A minibinder for a repressor from Erwiniaceae

A tryptophan, with its broad double ring, lies on a strand of the target, a repressor from Erwiniaceae. Nearby are a short helix bearing phenylalanine and leucine, and loops rich in polar side chains.

The target sequence is: MNRQTIGDRIRARRKECRLTQKALAAKVGVSHVAISQWEKDETVPRGENLLRVAAALGCTPAWVFDGEGDLFMLPTSPTERAHAVPIISYQQAANWRGTAFLESPEGVSWLQSNVDLSSAAFALIITGNAMEPEFRAGDAIIIDPAVTPIPGDFVVAATGSEALFAKYRPRGMVEGEEVFELVQLNDDYPSLRSNQTPVSLAGTLIEHRRYRQKTTTQA

The starting binder, a helical protein of 87 residues, is: SAAAYQAELRRKFKTILDNAMPGLDAEEKQIFLNYFDRKMAKAPKTKKGLLKTAKEVVEIANEEYDIFKRRGGDRRRLRRRLRRRLR

Structure prediction before any mutation:
Amino acid sequence: MNRQTIGDRIRARRKECRLTQKALAAKVGVSHVAISQWEKDETVPRGENLLRVAAALGCTPAWVFDGEGDLFMLPTSPTERAHAVPIISYQQAANWRGTAFLESPEGVSWLQSNVDLSSAAFALIITGNAMEPEFRAGDAIIIDPAVTPIPGDFVVAATGSEALFAKYRPRGMVEGEEVFELVQLNDDYPSLRSNQTPVSLAGTLIEHRRYRQKTTTQA
Amino acid sequence: SAAAYQAELRRKFKTILDNAMPGLDAEEKQIFLNYFDRKMAKAPKTKKGLLKTAKEVVEIANEEYDIFKRRGGDRRRLRRRLRRRLR
């Protein structure tokens, strides 16, 4: 049985580190109930919690998310086009200016990319089901703040101290203001309008990756 | 300690240079590291002051690298700009 969930990997790694759920919770800064829920796949670690749990377990966020063999590592491309982007939390993405990496735990994972990206580009790991069916939990997305979206692009937007990944739909001028709508592809989730909810664009989706384990067939 | 945190920030800055700015050669990366070291030497020796100073250096590096890329990787222009800006 090669298929493991995020929870399975957290539990296995925690036991390798000889930590109780309570001890791991203390290292991450959450309740032990949160650890239990993650290990049971009732919830997934989000934002800084993903970064903190990976650091506490001596591994990368990508490994927690992808597992062995699912970590996407391209061979180094020609220098002019290849560079890496950091995997960050949704909280970091809300205020990302390329400097938030300095505040991340050491050992944060980087994704290699062959796409021409600005120095402010970053990656997120999709959590939850708000952007299903096209984006599923565990997928990696690469976002470039320097790219202006066109209608129908996908974007990350800041909503207070968190970030939202959604479809960008400009709506033109409404009451003298440029308005756009952020649409979550899962119909169970609301759309947001820029003139009704404070939101600001953090960057445009440039690349979407889904890892397939050699022995994994379906979620 | 402040010294340990400063060393941590330096390692992270080098990681940024190596991973996010692969078009820089070793000399250019060393120019940025020397500048980082000079700015950090004058920074307040608190975590807040060290972090703020490190962020300012990263912002300069991001800007100069983006210009370098937009100029087709013109290394001579980059080095001239660095000499003026990172004095």

All structures and outcomes here are computed predictions, and experiments might show something different. The starting design has no reliably predicted position on the target.

Trial 1 makes the change A54Q in the binder's third helix, and the result is inferior to the start by the score. A methyl group gives way to a longer, polar side chain, but neither design docks convincingly, so contacts cannot explain the difference.

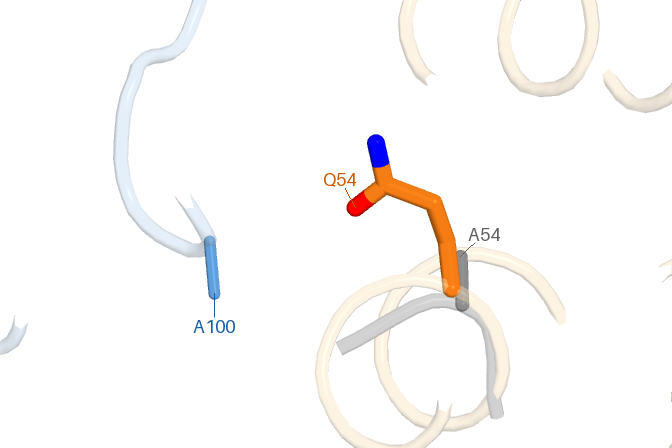
Binder change A54Q near target A100, with the old side chain in gray, the new one in orange and the target in blue. Throughout, dashed lines are the polar contacts of just the one model drawn; a bond that most other predictions lack is treated as absent in the text.

Trial 2 combines L9W in the first helix with L51Y and V58L in the third, and it too is inferior. All three side chains grow while remaining largely hydrophobic. The binder's placement stays uncertain, and no single change can be blamed.

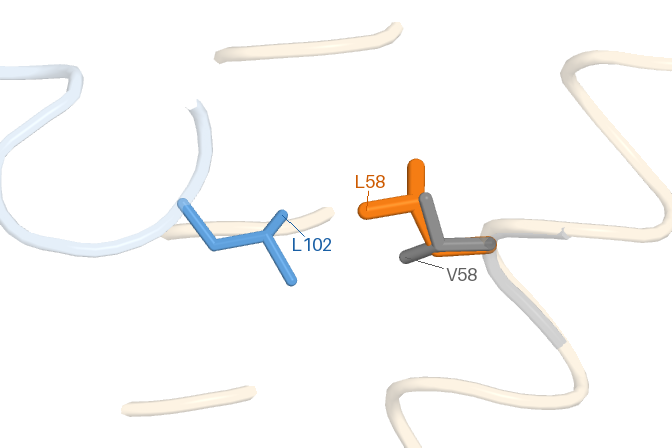
Binder change V58L beside target L102.

In trial 3, Y65F in the third helix leaves the design about level with the start by the score. The ring, now without its hydroxyl, only grazes target S119. The change is not kept.

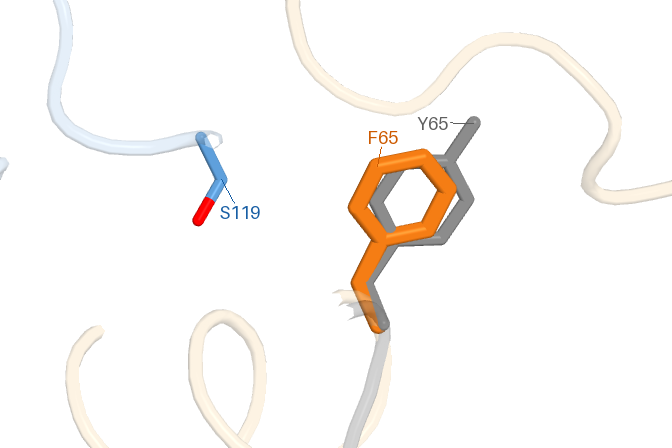
Binder change Y65F beside target S119.

Trial 4 joins K12H in the first helix to N62E and K69L in the third, giving an inferior design. Removing two lysines and adding a glutamate makes the binder less positive, but there is no dependable complex in which to read the effect. The start remains the best design so far.

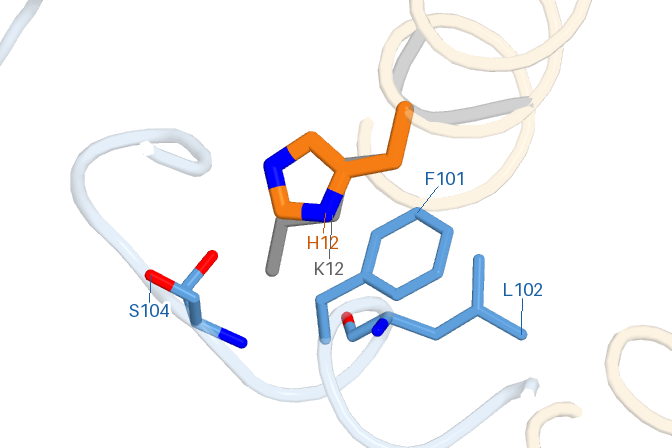
Binder change K12H with target F101, L102 and S104.

Trial 5 introduces A20S in the first helix and G23E in the following loop, and the pair is superior by the score. The binder now has a defined place on the target. Its S20 rests against target S119, a small polar side chain meeting a polar loop. Its E23 lies near target D116, where the two negative charges should repel. The serine contact may help, or replacing glycine may stiffen the loop, but the trial does not separate these possibilities. Both changes are carried forward.

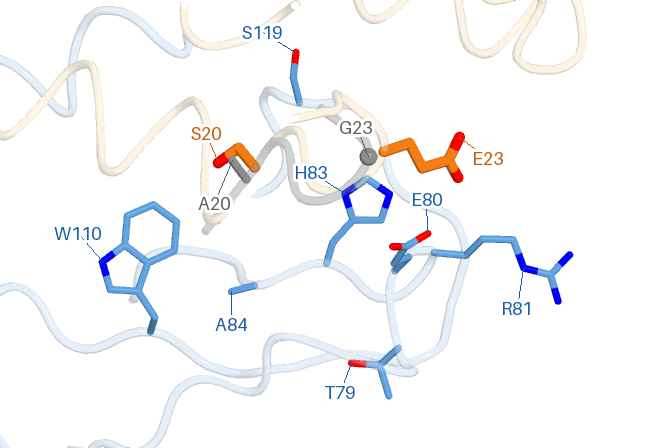
Binder changes A20S and G23E with target residues including R81, H83, A84, W110 and S119.

Trial 6, with K12S and M21H in the first helix, is inferior to this new best design so far. Binder K12 lies against target F101 and L102 and hydrogen bonds to the backbone of target L102 and S104, a role suited to lysine's hydrocarbon stem and amino tip. The short serine keeps only the F101 contact. Binder M21 rests on target S119, whereas histidine merely brushes target R97. Elsewhere, binder R11 loses its salt bridge to target E106, and binder E59 its packing against target T99. This general thinning of the interface probably accounts for the decline.

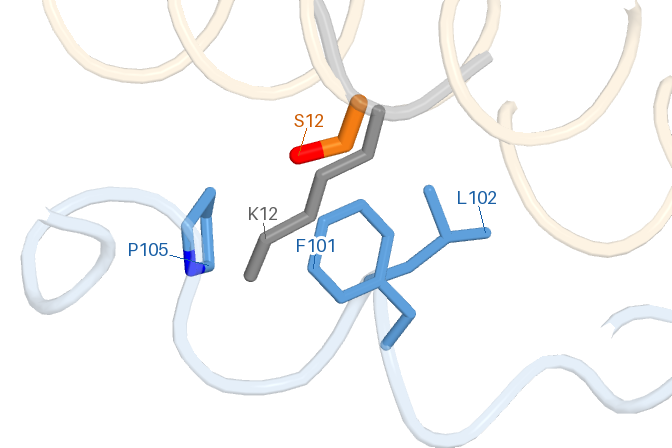
Binder change K12S with target F101, L102 and P105.

Trial 7 pairs P22K in the loop with K55Y in the third helix and is far inferior by the score. Beforehand, binder P22 touches target H83, while binder K55 runs along target T99, L102 and E103 and forms a salt bridge with that glutamate. Afterward, the binder cannot be placed reliably. Tyrosine cannot supply the positive charge, which is one plausible cause, though the loop change may also matter.

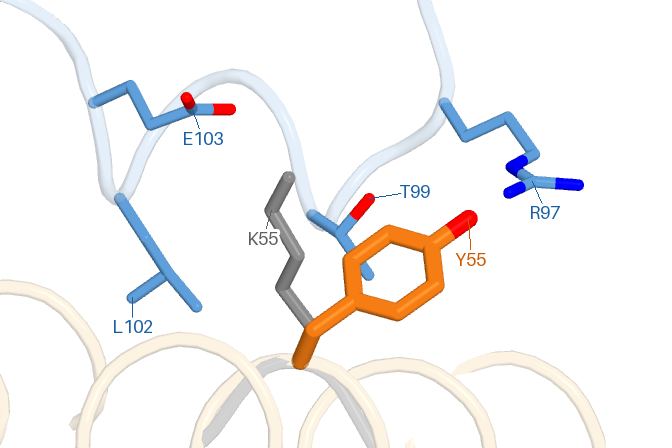
Binder change K55Y with target R97, T99, L102 and E103.

The changes in trial 8 are K12R, P22V and E23K, and together they prove inferior. Binder R12 keeps the packing against target F101 and L102 and reaches P105, but it bonds to the backbone of L102 alone, giving up S104. Valine only skims target R81, A82 and H83, where proline sits against H83. Binder K23 removes the repulsion with target D116 yet hardly reaches it. Binder D66 gains contact with target S118, and binder E8 no longer crowds the like charge of target E106, but binder R11 and E59 lose the same contacts as in trial 6. Relieving repulsion seems not to repay these losses.

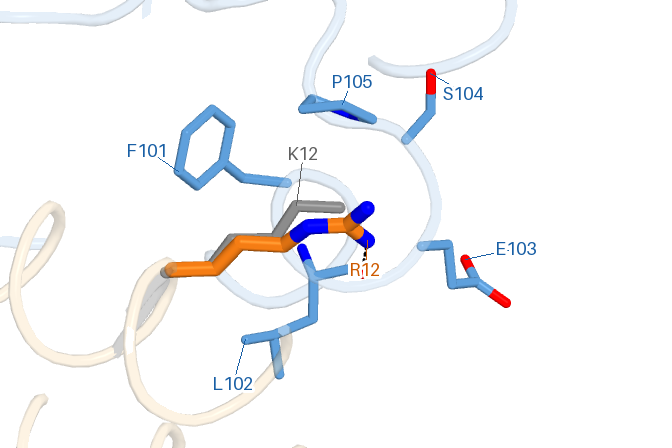
Binder change K12R with the target stretch from F101 to P105.

Trial 9 brings in R11K, S20K and V58L, with a far inferior result. In the best design so far, binder R11 pairs with target E106, binder S20 meets target S119, and binder V58 fits against target T99 and L102. The variant has no trustworthy docked position. Since R11K preserves the charge, crowding at binder position 20 or 58 is a reasonable suspicion, though unproven.

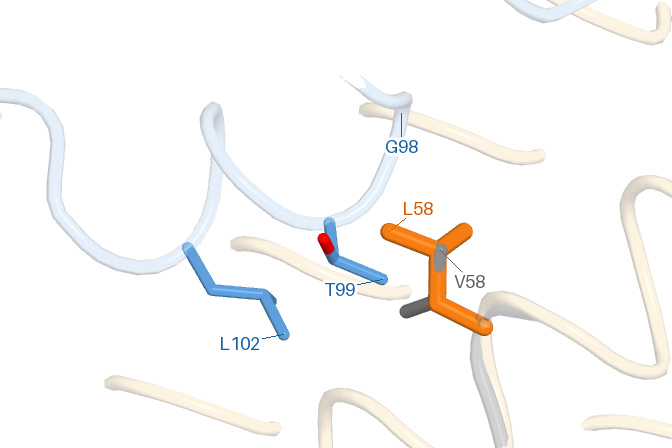
Binder change V58L with target G98, T99 and L102.

Trial 10 alters the first helix with K12L, T15D and S20R, and the design is far inferior by the score. Leucine cannot make the hydrogen bonds of the lysine tip. Aspartate puts a charge where binder T15 lies against the rings of target F101 and W110, and arginine adds bulk where serine meets target S119. Any of these could explain why a clear complex is no longer predicted.

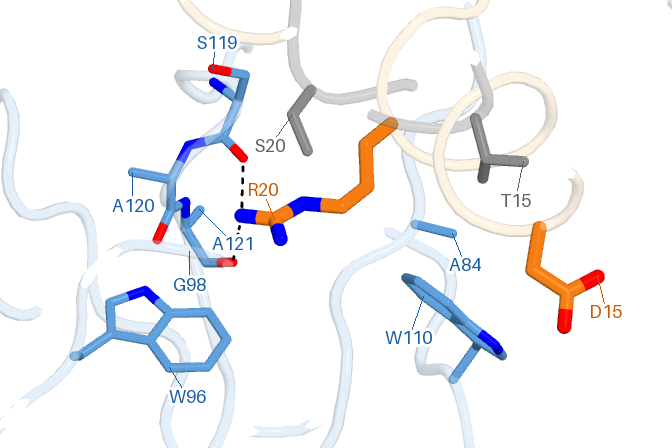
Binder changes S20R and T15D with target residues including A84, W110 and S119.

With K12D and K69R, trial 11 is also far inferior. Binder K69 forms a salt bridge with target D116 and a hydrogen bond to the backbone of target L117, and arginine could in principle do both. Aspartate at binder position 12, however, is short, negative and unable to donate hydrogen bonds to the target backbone. It is the likelier cause, although the variant's placement is too uncertain to confirm this.

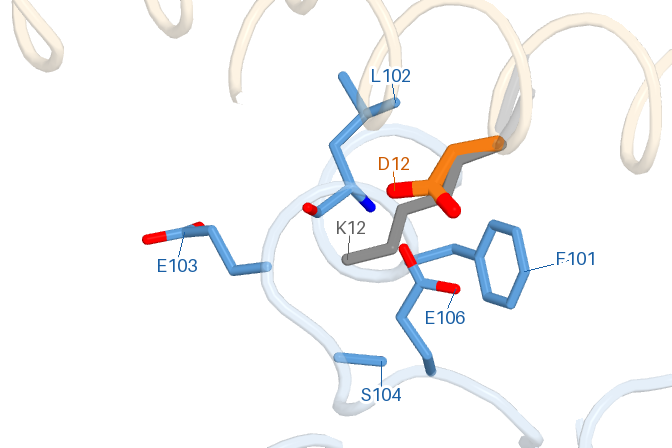
Binder change K12D with target F101, L102, E103, S104 and E106.

Trial 12 places L51Q, V58Q and N62M along the third helix, and by the score it is far inferior. Polar amides replace binder L51, which touches target E103, and binder V58, which covers target T99 and L102. Methionine replaces binder N62, which hydrogen bonds to target S119. The binder loses its defined position, perhaps because polar groups now face a partly greasy helix while a greasy group faces a polar loop.

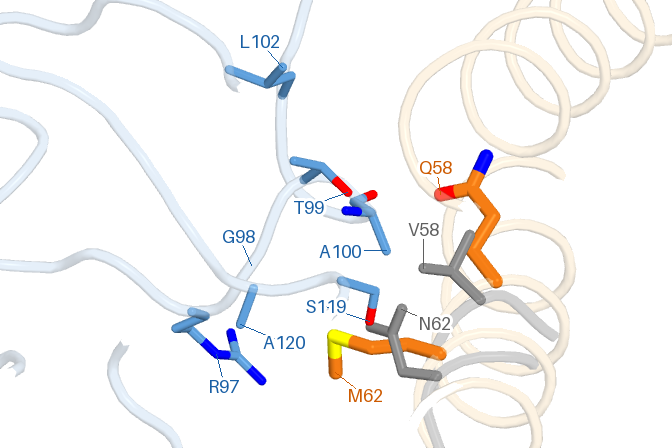
Binder changes N62M and V58Q with target residues including T99, L102 and S119.

Trial 13 consists of F13E, P22G and E59N, and is far inferior to the best design so far. The changes remove the proline that meets target H83 and the glutamate that pairs with target R97 and leans on target T99. No convincing complex remains. Binder F13 has only marginal contact with target L102, so any harm from a charge there may come through the binder's own fold.

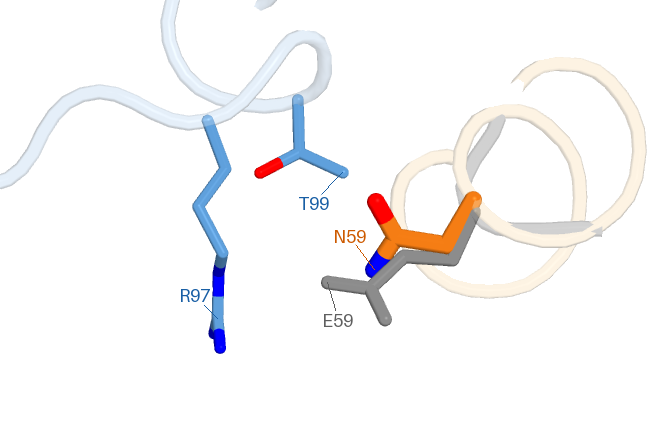
Binder change E59N with target R97 and T99.

Trial 14 puts N62Q, Y65F and K69R into the third helix, and the design is far superior by the score. Binder R69 keeps the salt bridge to target D116 and the bond to the backbone of target L117, and it also lies against target L117 and S118, as its broad guanidinium group allows. Binder Q62 packs against target S119 in place of asparagine's hydrogen bond, and binder F65 retains tyrosine's contact with that serine. Elsewhere, binder P22 gains target A82, while binder R11 loses its salt bridge to target E106.

A closer fit along this target loop may explain the gain, but the credit belongs to the group. Y65F alone makes little difference in the starting design, and K69R is never tested alone. Its presence here does strengthen the suspicion against K12D in trial 11. All three changes are carried forward.

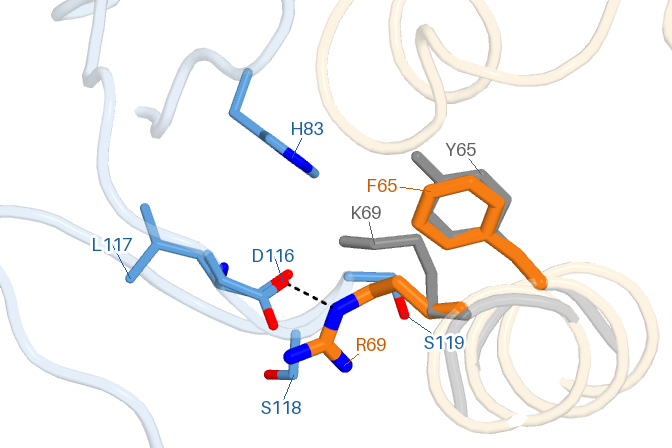
Binder changes K69R and Y65F with target H83, D116, L117, S118 and S119.

Trial 15 makes P22G by itself and is superior to the best design so far. Proline packs against target A82 and H83, whereas glycine makes only glancing contact with target R81 and A82. The neighboring binder E23, however, now settles against target H83, which suggests that a more flexible loop fits better. The change is kept. It also points to F13E or E59N as the trouble in trial 13, although the surrounding sequence differs.

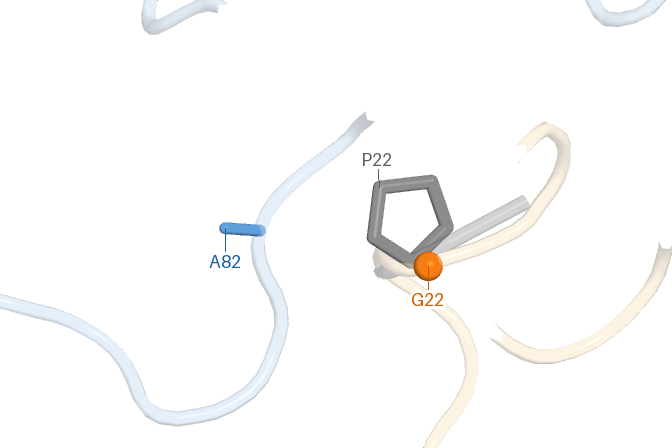
Binder change P22G beside target A82.

In trial 16, the single change S20H is far inferior by the score. Binder S20 touches target S119 and hydrogen bonds through its backbone to target H83. Histidine instead bonds to the backbone of target A84 and S119 and packs against target W110 and S119. These contacts look attractive, but binder M21 comes away from target S119, and binder E23 loses both its hydrogen bond and its packing with target H83. The larger ring appears to gain its contacts by displacing its neighbors, and serine stays.

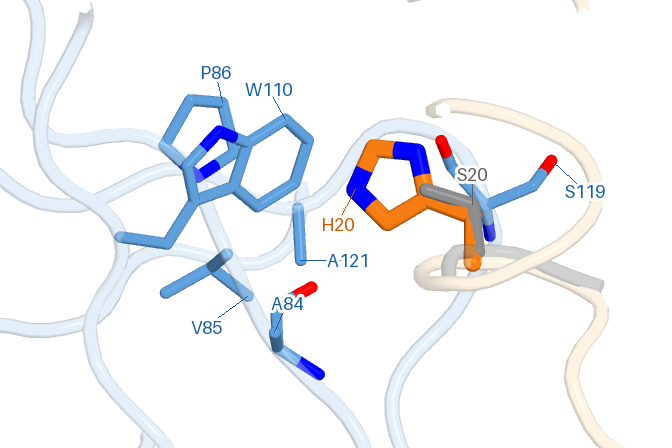
Binder change S20H with target residues including A84, W110 and S119.

The best design overall is that of trial 15, carrying A20S, P22G, G23E, N62Q, Y65F and K69R. It is far superior to the start by the score, and its interface is predicted with confidence.

Its sequence is: SAAAYQAELRRKFKTILDNSMGELDAEEKQIFLNYFDRKMAKAPKTKKGLLKTAKEVVEIAQEEFDIFRRRGGDRRRLRRRLRRRLR

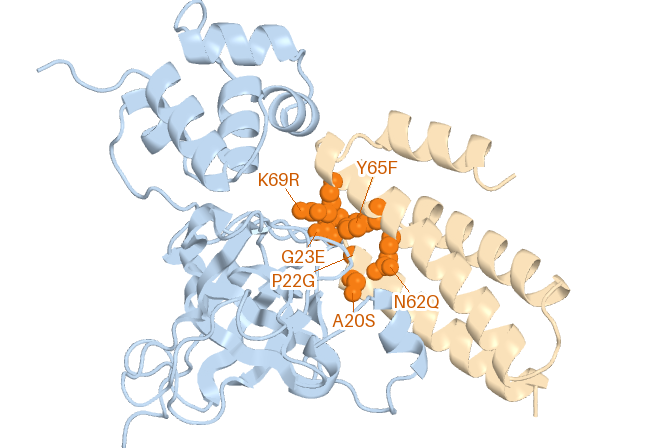
The whole final complex, with the target in pale blue, the binder in pale orange and the side chains that differ from the start as orange spheres.

Against this target, the predictions favor hydrocarbon cover for its F101, L102 and W110, supplied by binder L9, T15, I16, L51 and V58. Binder N19 adds contact with target W110 and a backbone-to-backbone hydrogen bond with target A84. Lysine suits binder positions 12 and 55, where the stems pack and the tips reach the target backbone and target E103, respectively. Along the target loop from D116 to S119, the favored binder combination is M21, Q62, F65, a hydrogen-bonding D66 and a positive R69. Near target H83, it is a small serine at binder position 20 and a flexible glycine at 22, followed by glutamate.

The predictions argue most directly against bulk at binder position 20. Designs that replace binder K12, K55 or V58, or put a charge at position 15, also fare poorly, though always with other changes present. Throughout, a new contact is best judged by what happens to the contacts around it.